User: The target is an acyl-CoA thioester hydrolase from Pseudarcicella: MFNLDPDKTYPKKLYSKSVIRFQDCDPLKHLNNAKYFDYFFNAREDQVAAVYKFDYNDYFEHNMTSWVVYNHQIAYINSAKVSEWVTIISSVIYFNENTMVTECVMTDESRQVLKAVIWTTSKYIDVLTGKKTDHQPEVTKFLETICAEGIDFENITFNSRIKIIKQELKDGTFI

The starting design is a 63-residue minibinder: GYELIDPKNDYELRVQKTAAEIVFEDIDDVEVVSAEYDDGWVVVRYYDEDVGIIEYFNAFFLN

Here is the predicted structure of the unmutated complex.
């Protein structure tokens, strides 16, 4: 984490593709709503490992701290179907001294049809005390480096953000 | 009106109401549809006419 090269530019939006598996779908061959969480979180974890080259589980075990999920907001807009390839786009959209918010977006493979969006708010916790704690300087530096620009998180709502994402997909500007 | 789904006790009722009120107060132009407490999460469902149903999950009541 703290080993990011200060001379290197890192992408703020991460992308991967996934195929919707039969075992995750309901009898109508649509992805079960509860399974969207697994697809989002697995994609984000793989994307972070591949692009930022760190395993945050090792860092948290060494420091006895952890980001712990505090809440989610999720919208299911257009069903993903069995055997469909989807694109998952993820980013950190906000942080402060003890909080991080990620945005994950699922689209069709070509990024034309919005399928689902999730916001996840995580709090930074000292595992030994169970209490909120501030991010270490190296964690803050990481978040500063990767946090998306141009999203006024404190002044938008989840539903208003989804409308923006729909328009940007339509315009071809959600890259 | 929104639906408070099957609260088992005063605690579940209170967290359902509190979570629904947070959504109602904090998010413009939406309709709160239901609140439910299940397996350590309160879930509030709300509706936006352009987005549809949104689910808000909150775990800060798990302590």
């Amino acid at each position: 984490m703290f080993n990011l090269d200060p001379d290197k530019t890192y992408p703020k939006k991460l992308y991967s593709k996934s195929v919707i598996r039969f075992q995750d779908c309901d009898p109508l061959k649509h992805l079960n709503n509860a399974k969207y969480f697994d697809y989002f979180f697995n994609a984000r974890e793989d994307q972070v490992a591949a692009v930022y080259k760190f395993d945050y589980n090792d860092y948290f075990e060494h420091n006895m701290t952890s980001w712990v999920v505090y809440n989610h907001q999720i919208a299911y807009i257009n069903s993903a179907k069995v055997s469909e390839w989807v694109t998952i786009i993820s980013s950190v959209i906000y942080f402060n001294e003890n909080t991080m918010v990620t945005e994950c977006v699922m689209t069709d493979e070509s990024r034309q049809v919005l399928k689902a969006v999730i916001w996840t708010t995580s709090k930074y916790i000292d595992v030994l005390t169970g209490k909120k704690t501030d991010h270490q300087p190296e964690v803050t530096k990481f978040l500063e480096t990767i946090c998306a620009e141009g999203i006024d998180f404190e002044n938008i709502t989840f539903n208003s953000r989804i409308k923006i994402i729909k328009q940007e997909l339509k315009d071809g500007t959600f890259i | 009106g929104y639906e408070l789904i099957d609260p088992k006790n005063d605690y579940e009722l209170r967290v359902q109401k509190t979570a629904a009120e947070i959504v109602f107060e904090d998010i413009d132009d939406v309709e709160v549809v239901s609140a439910e407490y299940d397996d350590g999460w309160v879930v509030v469902r709300y509706y936006d006419e352009d987005v549809g149903i949104i689910e808000y999950f909150n775990a800060f009541f798990l302590n």

Where do they meet?

Reply: The binder's third strand pairs with the target strand around Tyr70 to Ile74, while its side chains also reach target Phe37 and a helix bearing Phe158, Asn159, Ile162 and Lys163. All structures and outcomes here come from computation, not from measurement.

User: What does I53Y+A59F do to the binder?

Reply: It is predicted to weaken binding greatly. Binder Ile53 only grazes target Ile74 to Tyr76, while Ala59, in a loop, shares a backbone hydrogen bond with target Tyr70. Aromatic rings may crowd the pairing, but the variant has no reliable pose, and neither mutation can be singled out.

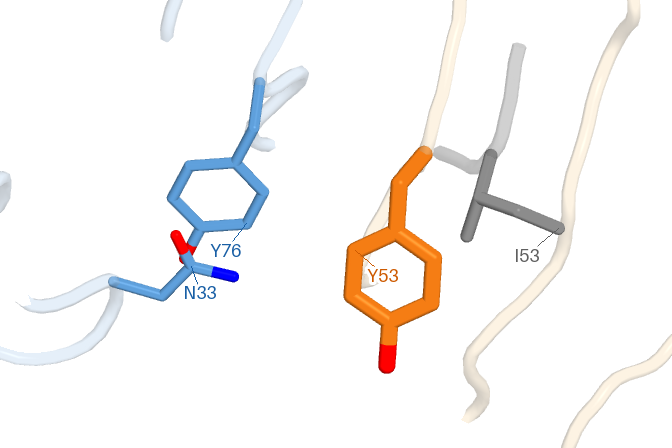
I53Y, with the old side chain gray, the new one orange, and target Asn33 and Tyr76 blue. Throughout, dashed lines are the polar contacts of just the one model drawn; the text follows the consensus of the predictions, so the two can differ.

User: What about F57P?

Reply: F57P is strongly disfavored by the calculation. Binder Phe57 rests against target Phe37, His72 and Ile74 and pairs with the His72 backbone. Proline lacks both the aromatic ring and a backbone NH, which probably explains why no clear pose emerges.

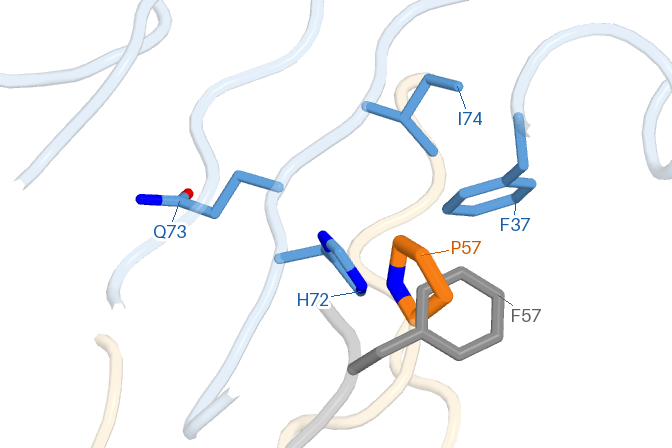
F57P overlaid on the earlier pose, with target Phe37, His72 and Ile74.

User: And W41Y?

Reply: This variant is expected to be a much weaker binder. Trp41, on the binder's second strand, lies against target His72. Tyrosine's smaller ring may cover that surface poorly, though its placement is uncertain.

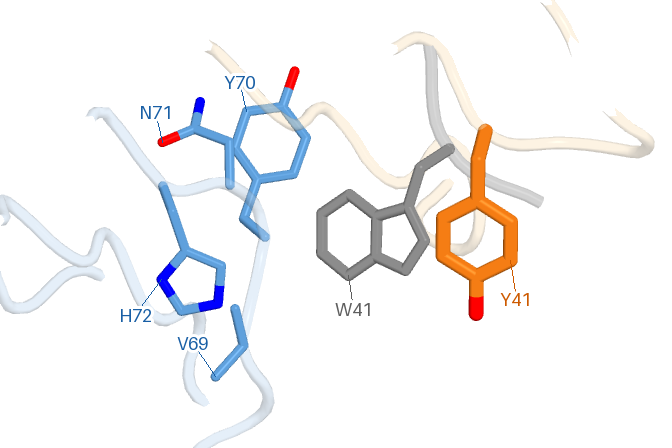
W41Y with target Val69 to His72.

User: How does V51N+A59I+F60Y fare?

Reply: It is predicted to bind far more weakly. Binder Val51 nestles against target Asn159, Ile162 and Lys163, while binder Ala59 pairs with target Tyr70 and neighboring Phe60 brushes it. Added polarity at 51 or branching at 59 could be costly, but the effects are entangled and the pose unresolved.

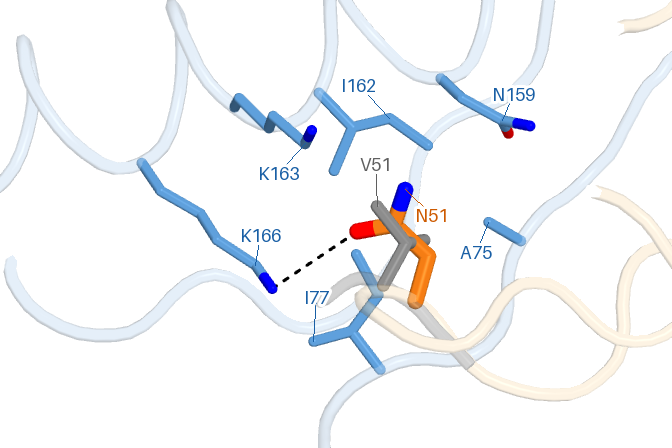
V51N with target Asn159, Ile162 and Lys163.

User: What happens with D28Y+I54T?

Reply: The calculation strongly disfavors the pair. Binder Asp28, in a loop, hardly reaches target Asn159, whereas binder Ile54 presses against target Phe158 and Asn159. No dependable pose results, plausibly because threonine offers less nonpolar surface.

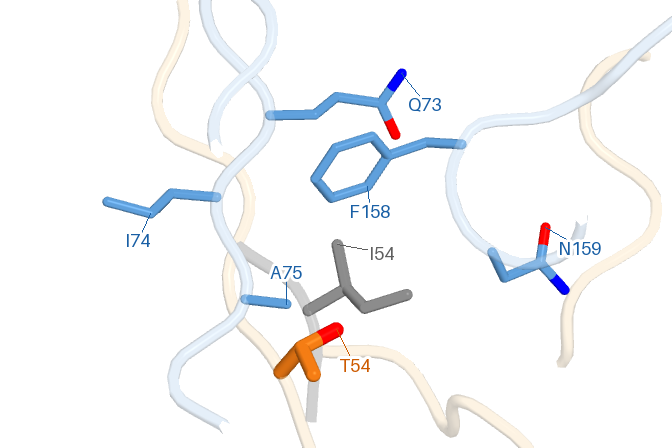
I54T overlaid on the earlier pose, with target Phe158 and Asn159.

User: And E55K?

Reply: E55K is predicted to weaken binding sharply. Binder Glu55 pairs with the backbone of target Ile74, and both touches and hydrogen-bonds to target Tyr76. Lysine's charged amine cannot accept a hydrogen bond as glutamate does, which may be why the variant finds no settled position.

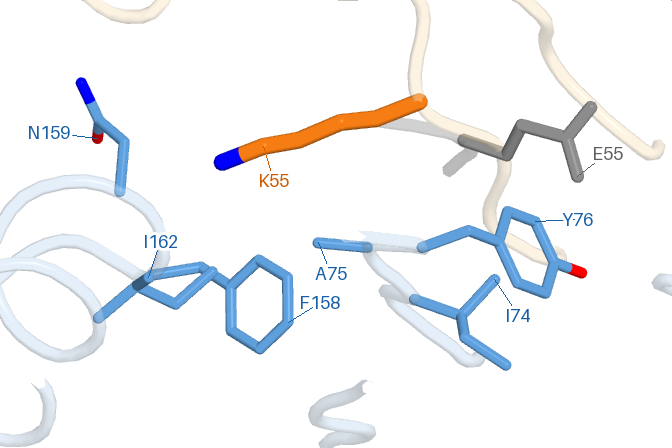
E55K overlaid on the earlier pose, with target Ile74 and Tyr76.

User: What does I54V do?

Reply: It is predicted to make the design bind much more weakly. Valine keeps the branching that suits a strand but is a carbon shorter, so it may reach target Phe158 and Asn159 less well. Its own contacts cannot be assigned reliably.

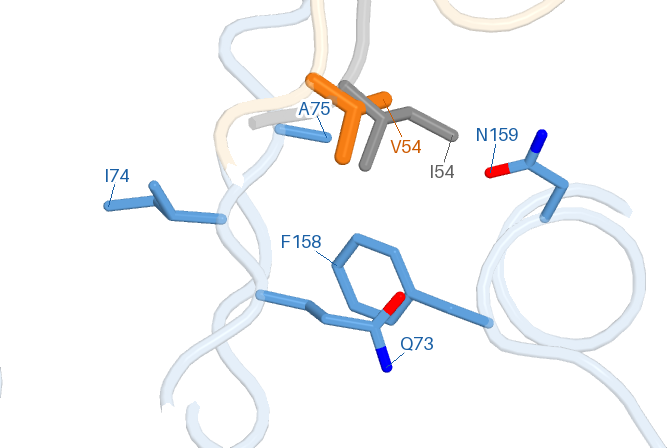
I54V with target Gln73, Phe158 and Asn159.

User: And I54T alone?

Reply: I54T is strongly disfavored by the calculation even without D28Y. The pose is again uncertain. Threonine and valine are both smaller than isoleucine, suggesting that bulk against target Phe158 and Asn159 matters, beyond any effect of polarity.

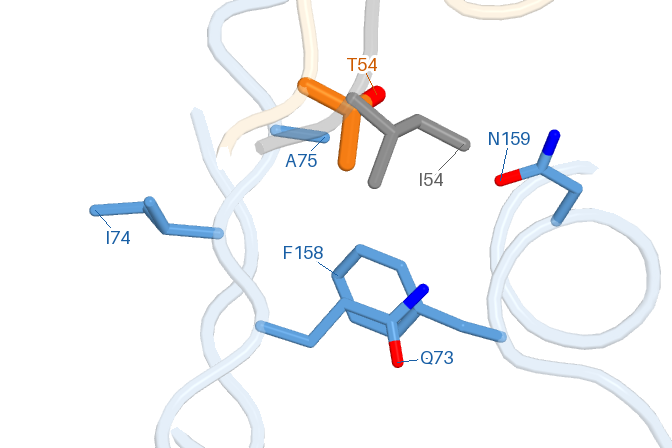
I54T with target Ile74, Phe158 and Asn159.

User: What about D28V+Y46F+A59G?

Reply: A much weaker binder is expected. Binder Tyr46, on the second strand, hydrogen-bonds to target Gln73, and phenylalanine lacks its hydroxyl. Glycine may also loosen the loop at target Tyr70, while the replaced Asp28 only skims target Asn159. With no trustworthy pose, each mutation's share is unknown.

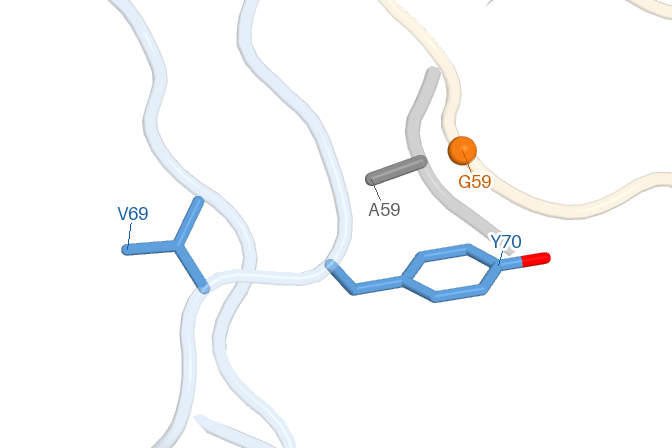
A59G with target Val69 and Tyr70.

User: How does V30Y compare?

Reply: It is predicted to bind more weakly than the baseline, still the starting design. Binder Val30 sits in a loop just within reach of target Asn159. Tyrosine might be too bulky there, but no firm pose shows this.

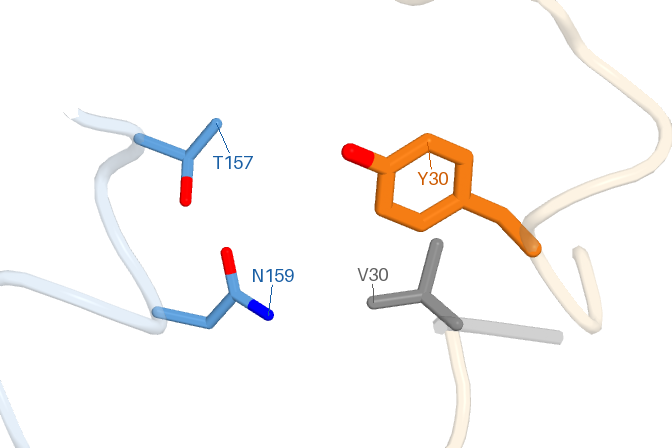
V30Y overlaid on the earlier pose, with target Thr157 and Asn159.

User: And F24L?

Reply: F24L is predicted to strengthen binding and becomes the baseline. Position 24 lies in the binder's first helix, where neither phenylalanine nor leucine keeps contact with the target, so the contacts do not explain the gain.

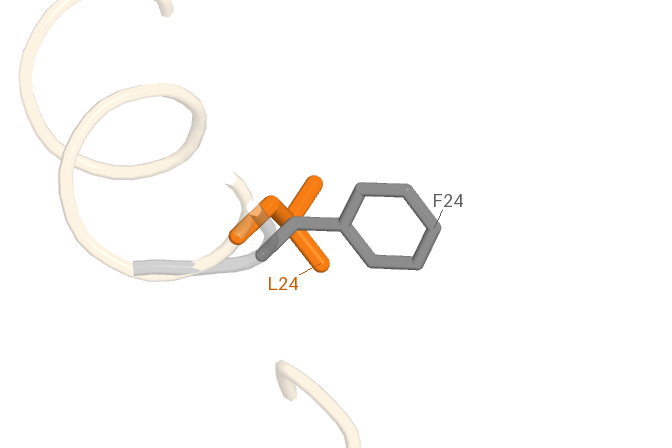
F24L, with no target residue near enough to draw.

User: What does Y46F+I53V do?

Reply: It is heavily disfavored by the calculation against the F24L baseline. Binder Tyr46 loses the hydroxyl suited to target Gln73, and binder Ile53, which grazes target Ala75 and Tyr76, is shortened. The hydroxyl seems the likelier cause, but the mutations come together and the pose is unclear.

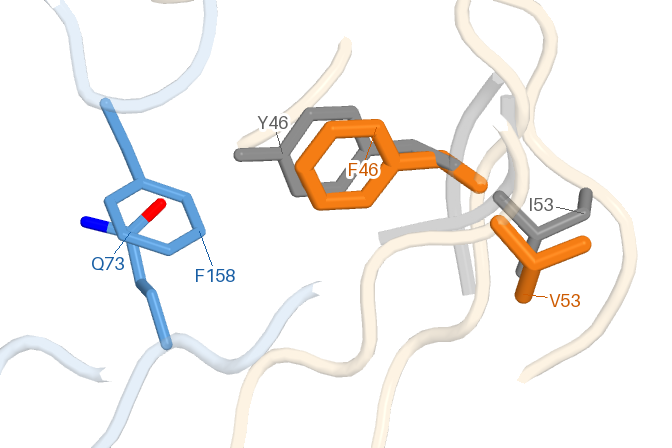
Y46F+I53V with target Gln73 and Phe158.

User: What about Y46H?

Reply: This variant is predicted to bind far more weakly. Histidine can hydrogen-bond but is shorter than tyrosine, and no convincing pose forms. Together with the Y46F variants, this suggests that target Gln73 needs a polar group at tyrosine's reach.

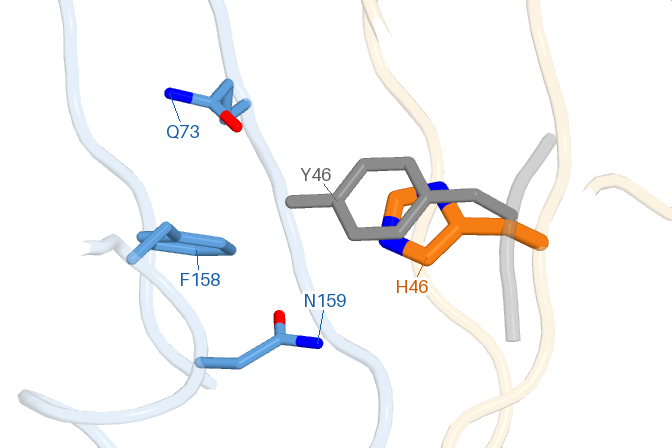
Y46H with target Gln73, Phe158 and Asn159.

User: And D48S+I54V?

Reply: The pair is predicted to weaken binding greatly. Binder Ser48 keeps a hydrogen bond to target Asn159 but loses aspartate's packing there and its salt bridge to target Lys163. Binder Val54 still meets target Phe158, but no longer Asn159. Elsewhere, binder Trp41 gains target Val69, while binder Val51 and Phe57 lose target Lys163 and Ile74, respectively. Shorter side chains seem to loosen the hold on the target helix, though I54V is already disfavored alone, leaving the cost of D48S unknown.

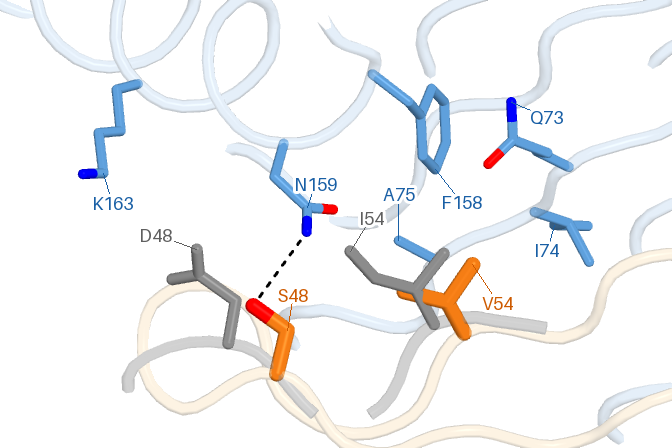
D48S+I54V with target Phe158, Asn159 and Lys163.

User: How does N9D+A20V+L24E fare?

Reply: It is expected to be a stronger binder, and all three mutations enter the baseline. Binder position 9 is in a loop and positions 20 and 24 are in the first helix, none in steady contact with the target before or after. Binder Asp48 loses its salt bridge to target Lys163, binder Val51 loses its packing there, and binder Asp50 loses a backbone hydrogen bond to target Lys166. These losses do not explain the gain; an effect on the binder's fold or charge is possible.

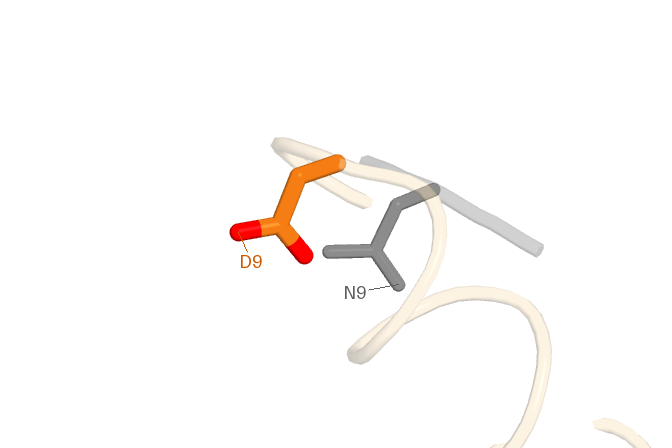
N9D, with no target residue near enough to draw.

User: What happens with D26E+G52Q?

Reply: This variant is predicted to bind much more tightly and becomes the baseline. Binder position 26, in the helix, stays clear of the target, while Gln52, on the third strand, lightly touches target Ile74 and Ala75 where glycine has no lasting contact. The pose shifts, and binder Ile53 settles against target Phe158. Binder Glu49 forms a salt bridge to target Lys163 as binder Asp50 loses its bridge and packing there. Binder Asp48 trades its hydrogen bond to target Asn159 for a backbone one. Replacing flexible glycine may steady the strand, but neither mutation is tested alone.

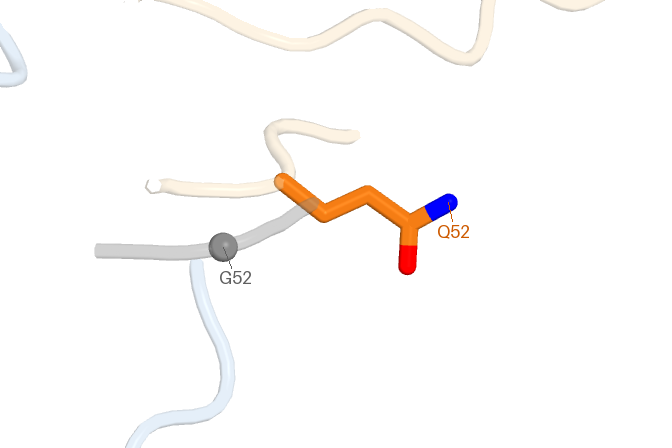
G52Q, with no target residue near enough to draw.

User: Which design comes out best overall?

Reply: N9D+A20V+F24E+D26E+G52Q is strongly favored by the calculation over the start. Its sequence is: GYELIDPKDDYELRVQKTAVEIVEEEIDDVEVVSAEYDDGWVVVRYYDEDVQIIEYFNAFFLN

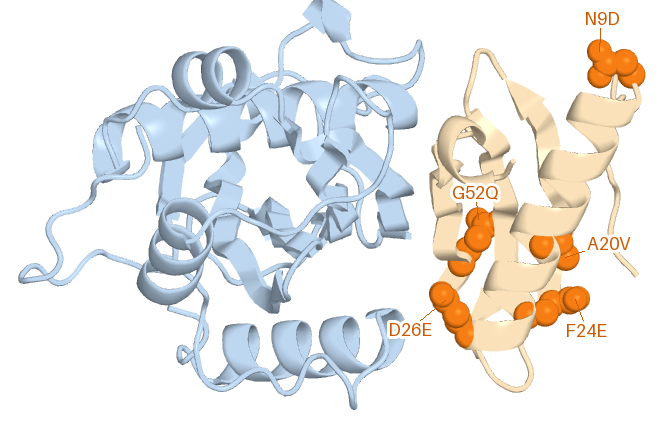
The final complex, with the target pale blue, the binder pale orange and the mutated side chains as orange spheres.

User: So what does this target want from a binder?

Reply: The predictions favor a strand paired with the backbone of target Ile74, His72 and Tyr70. In the confidently modelled final complex, binder Ile54, Tyr56 and Asn58 do this, each one position earlier than at the start, so the earlier explanations apply to the earlier arrangement.

Aromatic and nonpolar side chains cover the site. Binder Trp41 meets target Val69 and His72, binder Tyr56 meets target Phe37 and His72, and binder Phe57 meets target Tyr70 and Asn71. Binder Ile53 and Ile54 cover target Phe158 and Tyr76, respectively, while binder Phe61 lies against target Val68, Tyr70, Lys123 and Ile125. Among polar groups, binder Tyr46, Asp48, Glu49 and Glu55 engage target Gln73, Asn159, Lys163 and Asn71, respectively.

The predictions disfavor proline in the pairing strand, lysine at binder position 55, tyrosine at 30, and the smaller side chains tried at 41, 46 and 54. They favor keeping those interface residues, with the gains coming from positions that initially have no steady contact with the target.